The target was a bacterial carrier domain-containing protein.

Target sequence: MKHEQLVREFFARNAASSLPEGQDGLDVYYLDAGLIDSFGIVTMISDFESALGITFTAEDMQSYEFQTVGGLIGILDRLAASSAA

Starting nanobody, numbered sequentially along its chain: EVQLQESGGGLVQAGGSLRLSCAASGSISSDYVMGWYRQAPGKQREVVAVIMSDGSTRYVDSVKGRFTISRDNAKNTVYLQMNSLKPEDTAVYYCNVMQFFPLLTQEWGKGTLVTVSS

The predicted pose of the binder on its target:
């Protein structure tokens, strides 16, 4: 996972609590858990699009993957790889 | 199902003001973020201002002190008051609603053009 550190750093700066280490942190449902607020979600999308030169699609944001930390990293990896090609 | 319609765009001289409106039709849940994004030619769409269901607001730094977002709950309408406009504010402005339950959903308006001449 190429963007795990980027995502974990975002949550370290912006979240109400720290993520568990390892797979337990990747399985966190950050949208449901109250880890970040509604503005935090808007900020997250804007920050990652700017940092990686990507654009989230509506399908990405509505996917089940988008709801977990690990799924979010997977989406970023895919979108960044498509942008580099 | 929510549909969004923007209005209020146009041509204005630098230093001038415009007020954008975004009327929502259909059902909006009690837990949402509504706001304004903009996209200049050749650039990525960026967040400008949002208002949350509890009434709290947030702005991108480049518009703080110049733009104000507000909401009329009775009319399901969100406004963006844009003062002290600069040529770099030229963009298509899009209204957006994000709803968080049961899944993250997002609806976009069709956009309204704002052109700021020097």

Every structure described here, and every gain, loss or unchanged outcome, was estimated by computation rather than measured.

The first step combined M98V, F100P and T105P in the nanobody's CDR3 and was predicted to diminish binding. M98 had rested against target I45 and F100 against target S38 and I41, while T105 only grazed target Q62. The variant could not be placed reliably. Shorter side chains may have lost their reach, or the prolines may have distorted the loop. The starting design remained the incumbent.

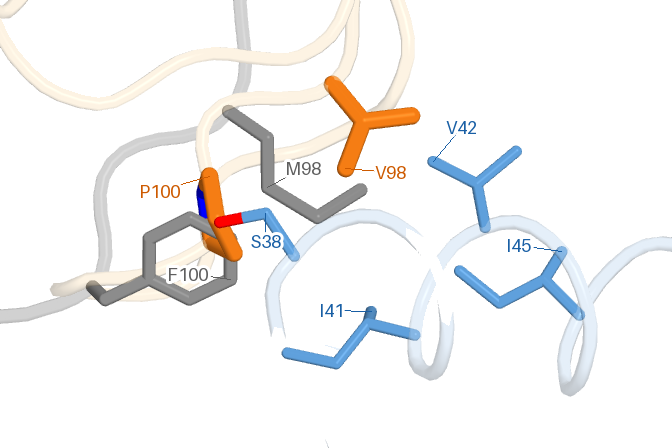
F100P and M98V near target S38, I41, V42 and I45, with old side chains gray, new ones orange and target residues blue. Each close-up shows one of several predicted models, with close polar atoms joined by dashes; the text counts only contacts that most of the models share.

Step 2, R58Y in CDR2 with Q106F in CDR3, gave a predicted loss. R58 had leaned on target F39, and Q106 on target M61. Aromatic rings can suit such hydrophobic neighbors, but no dependable binding arrangement emerged, and the pair was dropped.

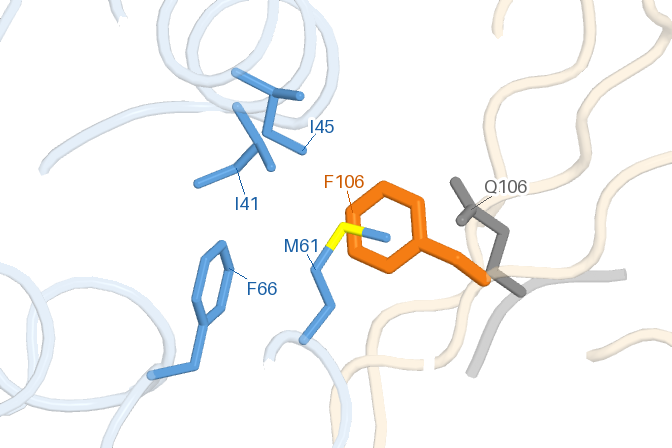
Q106F beside target I41, I45, M61 and F66.

With R58D and L104E in step 3, the modelled interaction got much weaker. The new contacts were uncertain, but both changes put acids beside hydrophobic target residues: F39 for position 58, and M61 and F66 for position 104. Shielding a charge from water there would probably be costly.

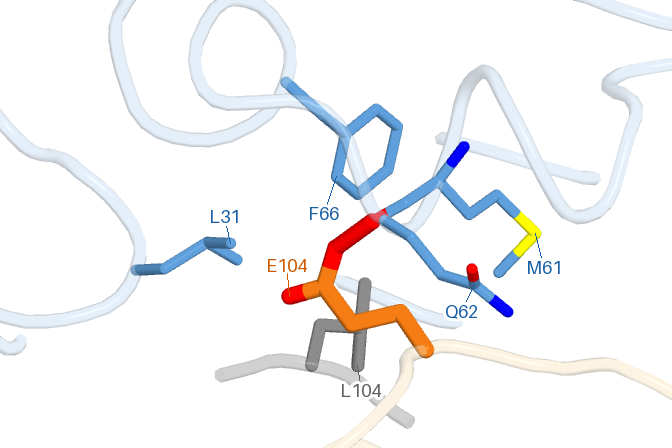
L104E among target L31, M61, Q62 and F66.

Step 4 made V33L in CDR1 together with F100Y, and the variant was predicted to bind worse. V33 had touched target S38 and V42, close to where F100 met target I41. Although both changes were conservative, the complex was too uncertain to show which had mattered.

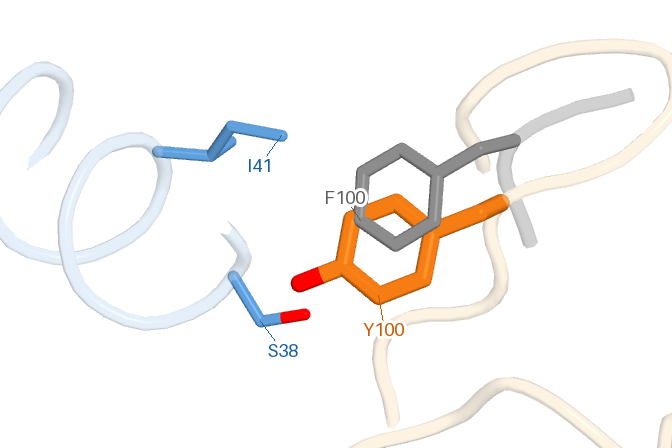
F100Y next to target S38 and I41.

F100M and L104W, in step 5, produced a predicted loss. A flexible chain replaced the ring at target S38 and I41, and a bulky indole replaced the leucine at target M61 and F66. Neither could be positioned with confidence, suggesting that hydrophobicity alone did not ensure a fit.

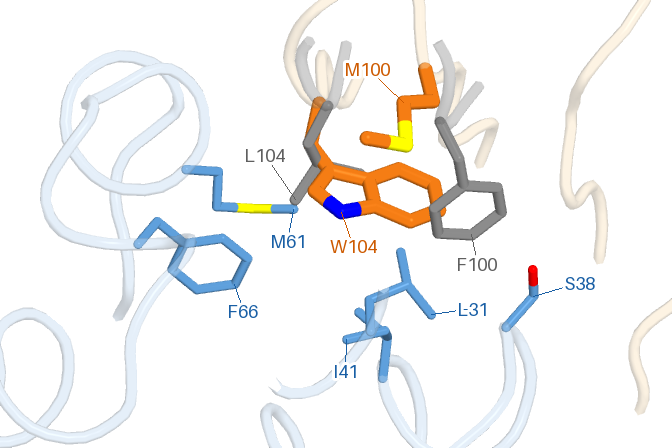
L104W and F100M with target L31, S38, I41, M61 and F66.

Step 6 combined V33H, R58Y and T105K and was predicted to diminish binding sharply. Histidine brought a polar ring to the site where valine had met target V42, a plausible mismatch. However, the residues facing target F39 and Q62 changed too, and no trustworthy arrangement was available to separate their effects.

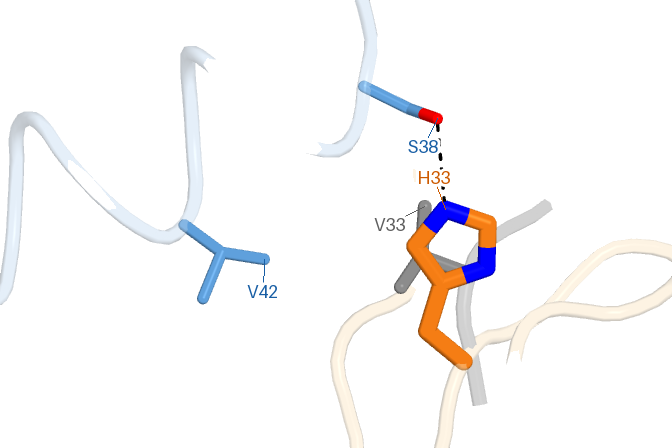
V33H beside target S38 and V42.

The modelled interaction weakened with V50E and R58I in step 7. Both CDR2 positions had lain against target F39. The new geometry was unresolved, though glutamate would be an unlikely substitute for valine against a phenyl ring.

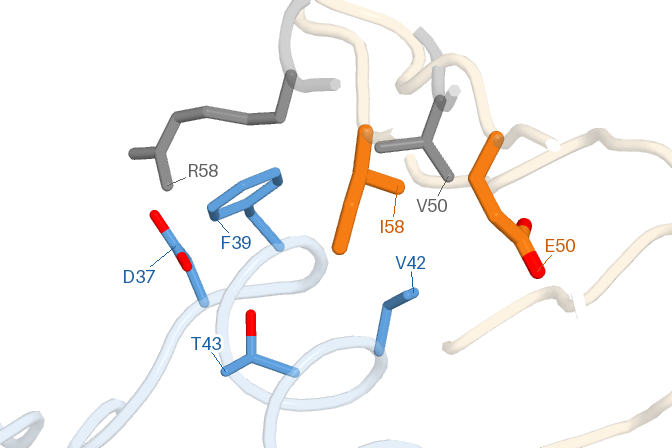
R58I and V50E near target D37, F39, V42 and T43.

Step 8 introduced M98Y, L103W and L104F, and the result was predicted to bind worse. M98 had contacted target I45, L104 had met target M61 and F66, and L103 had skimmed target Q62 and Q67. So much aromatic bulk may have crowded CDR3, but the binding mode was unclear. The starting design was still the incumbent.

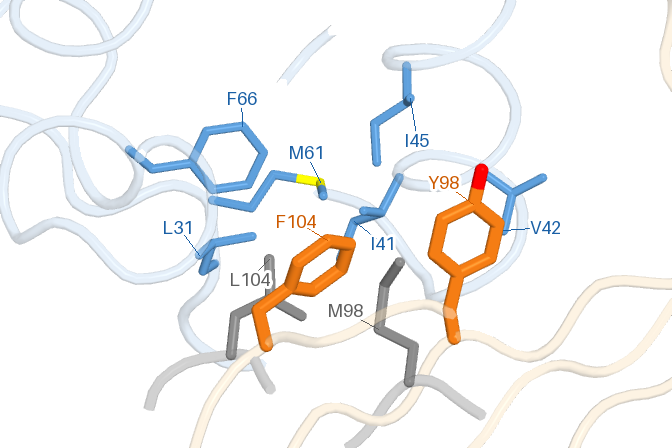
L104F and M98Y facing target L31, V42, I45, M61 and F66.

T105Y and Q106R, in step 9, were predicted to boost binding. R106 kept the glutamine's contact with target M61 and added a salt bridge to target E49 and a hydrogen bond to the backbone of target F56. Arginine suits such a site, with a long hydrocarbon stem and a charged tip that donates hydrogen bonds. Y105 made no persistent contact, so R106 was the likelier contributor, although it was not tested alone. Framework Q44 also came against target S50. This design became the incumbent.

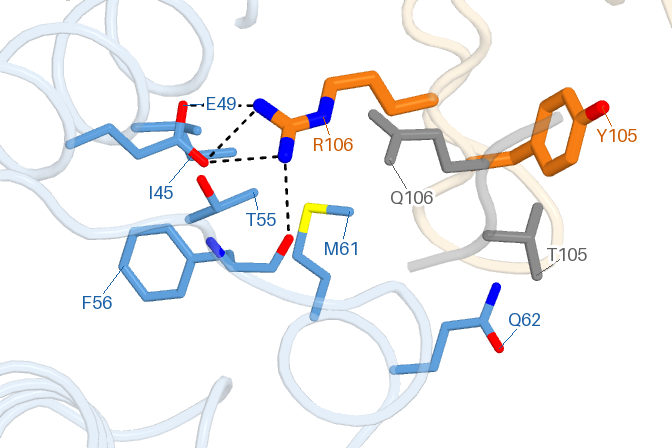
Q106R and T105Y with target E49, F56, M61 and Q62.

Step 10 brought M52N, L103G and L104I, for a predicted gain. I104 retained target M61 and F66 and also reached target L31. Its backbone now hydrogen-bonded to that of target M61, replacing a bond to target Q62. G103 largely gave up the leucine's contact with Q62, but its flexibility may have helped the loop settle. N52 stayed against target F39, Y105 met target Q62, and Q44 gained a hydrogen bond to target S50. All three changes entered the incumbent.

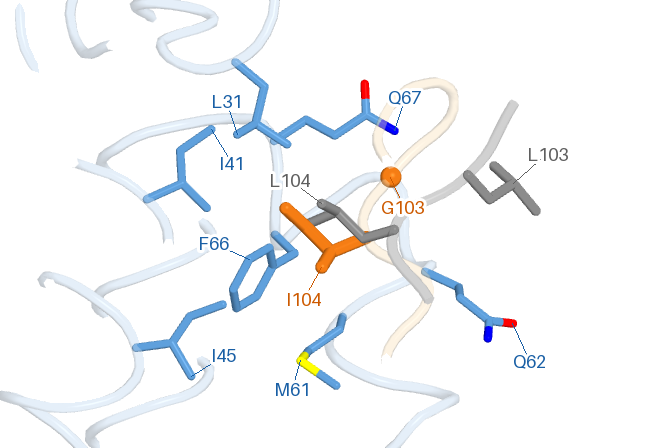
L104I and L103G near target L31, M61, Q62 and F66.

Step 11, with F100L, F101G and Y105S, left predicted binding essentially unchanged. L100 covered target S38 and I41 as phenylalanine had, and position 101 had no lasting contact before or after. S105 only brushed target Q62, while N52 gained a hydrogen bond to target S38. These rings appeared dispensable in this combination, but the incumbent was kept.

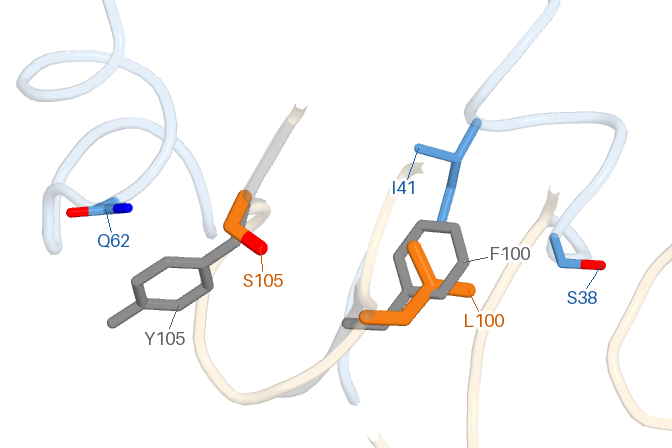
F100L and Y105S beside target S38, I41 and Q62.

With D31N, V33I and M98L in step 12, the modelled interaction got stronger. I33 met target S38, F39 and V42, as valine had in the incumbent, perhaps filling the space more fully. L98 kept target V42 but lost I45, and N52 exchanged its contact with target F39 for a hydrogen bond to target S38. Nanobody position 31 stayed off the interface, though losing its negative charge may have helped against an acidic target. The contacts did not clearly explain the gain. This variant became the incumbent.

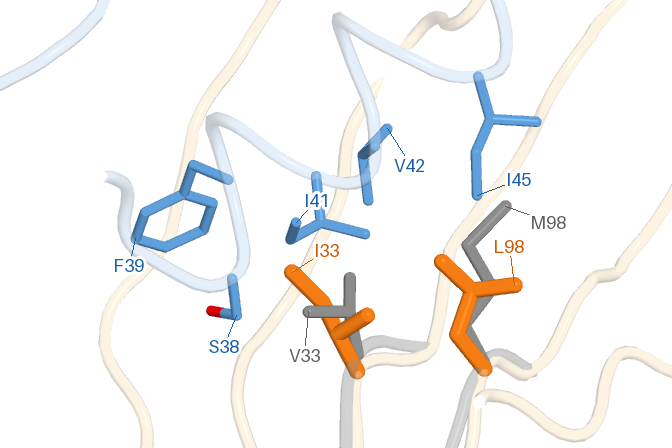
V33I and M98L against target S38, F39, V42 and I45.

P102R, I104V and Y105F made little predicted difference in step 13. V104 preserved the isoleucine's contacts and backbone bond, and F105 still lay against target Q62. Position 102, previously a glancing contact, gained a backbone hydrogen bond to target Q67, while Q44 lost its bond to the backbone of target S50. These effects may have offset each other, and the incumbent stood.

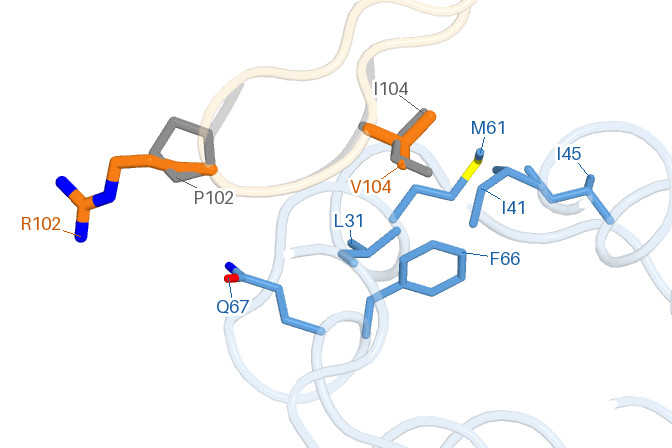
I104V and P102R with target L31, M61, F66 and Q67.

Step 14 tried L98I, I104L and Y105W and gave a predicted loss. I98 only grazed target V42 and I45, whereas leucine had sat firmly against V42. L104 kept the existing contacts and added target I41, and W105 still met target Q62. Poorer packing at 98, where the side chain now branched nearer the backbone, was one possible cause.

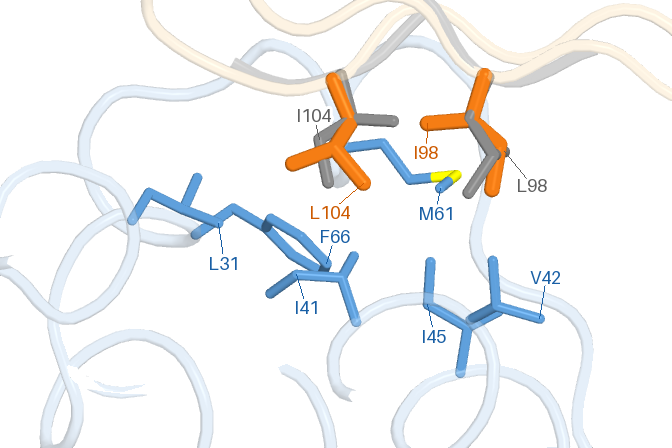
I104L and L98I near target L31, I41, V42, I45, M61 and F66.

The step 15 variant, carrying N52S, G103M and R106Y, was predicted to bind far worse. Y106 still touched target M61 but lost the salt bridge to target E49 and the bond to target F56. S52 rested on target F39 instead of bonding to S38, M103 found no stable partner, and Q44 parted from target S50. The lost polar interactions probably outweighed a new contact between L98 and target I41.

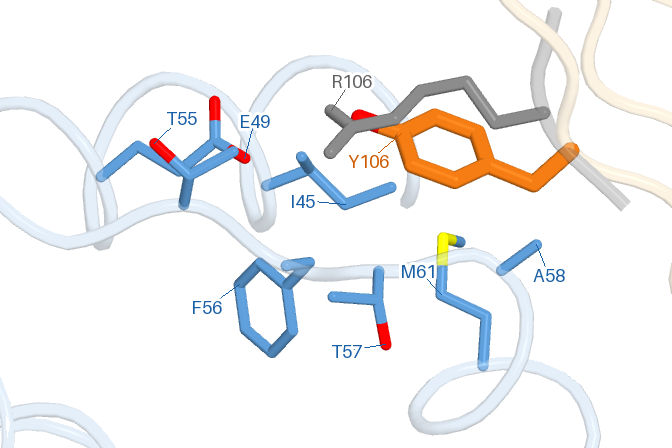
R106Y beside target E49, F56 and M61.

G103R and R106K, in step 16, brought a large predicted loss, and the complex could no longer be modelled reliably. Lysine kept the charge but lacked arginine's broad tip, which had linked target E49 and the F56 backbone. Replacing glycine near target M61, Q62 and Q67 could equally have disturbed the loop.

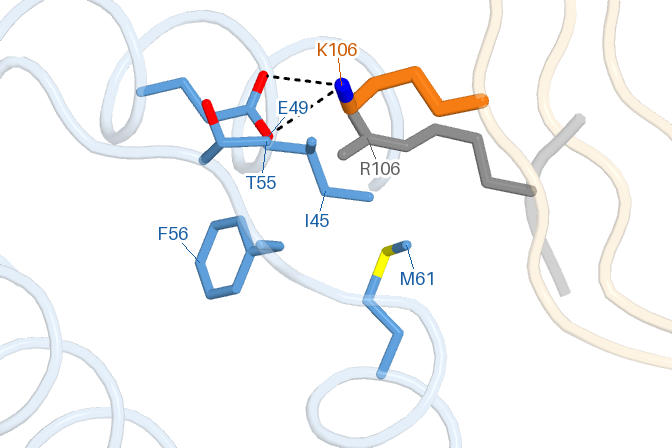
R106K near target E49, F56 and M61.

Step 17 paired F100H with G103D, and the modelled interaction became much weaker. H100 kept target S38 and I41 and even added a hydrogen bond to S38, while D103 only skimmed target Q62. However, the I104 backbone bond switched from target M61 to Q62, and Q44 lost its hydrogen bonds to target S50. With R106 unchanged, this suggested that the loop depended on glycine at 103, although the polar histidine could also have contributed.

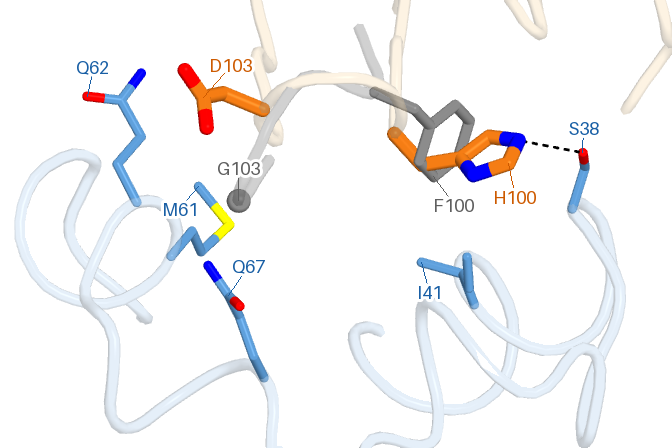
F100H and G103D with target S38, I41, M61, Q62 and Q67.

L98Y and Y105F were predicted to diminish binding in step 18. Y98 reached target I45 as well as V42, and F105 kept target Q62. N52 regained target F39 and R58 formed a salt bridge with target D37, but Q44 loosened its hold on target S50. Since Y105F had been tolerated in step 13, the bulkier Y98 was the more likely cause, perhaps by shifting the nanobody.

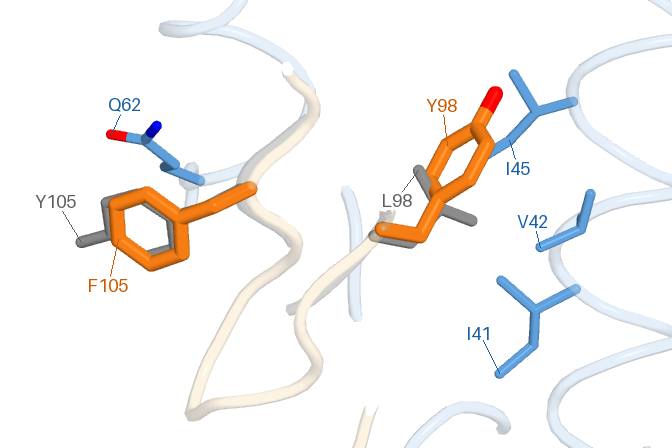
L98Y and Y105F near target I41, V42, I45 and Q62.

The best design overall was the incumbent from step 12, carrying D31N, V33I, M52N, M98L, L103G, L104I, T105Y and Q106R. It was predicted to bind far better than the starting nanobody, with a confidently modelled interface.

Final sequence: EVQLQESGGGLVQAGGSLRLSCAASGSISSNYIMGWYRQAPGKQREVVAVINSDGSTRYVDSVKGRFTISRDNAKNTVYLQMNSLKPEDTAVYYCNVLQFFPGIYREWGKGTLVTVSS

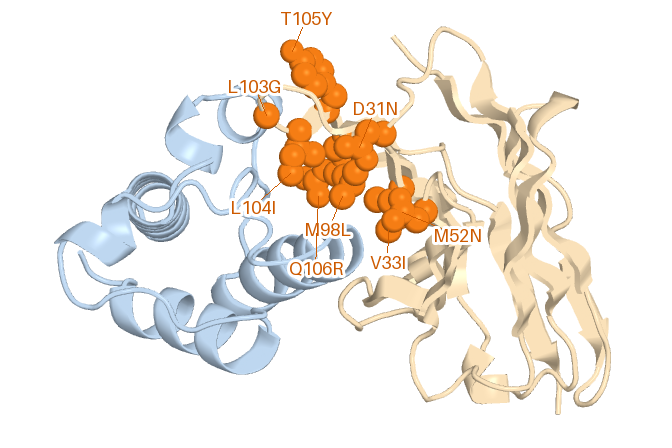
The final complex, with the target pale blue, the nanobody pale orange and side chains differing from the start as orange spheres.

Against this target, the predictions favored moderately sized hydrophobic side chains at the center of the interface. Nanobody I33, V47 and L98 covered target V42, while I33, V50, S56 and R58 surrounded target F39. Phenylalanine or leucine at 100 suited target S38 and I41, and isoleucine or valine at 104 suited target L31, M61 and F66. Around this core, the favored polar partners were arginine at 106 for target E49 and the F56 backbone, glutamine at 44 for target S50, and asparagine at 52 for target S38. Glycine at 103 accompanied the backbone bond between position 104 and target M61, whereas positions 101, 102 and 105 appeared more permissive.

The predictions disfavored designs with acids facing the hydrophobic patches, aromatic bulk at 98 or 104, or replacements for G103 or R106 once these were in place. Because changes always came in groups, these preferences remain inferences, and an added contact did not by itself signal stronger predicted binding.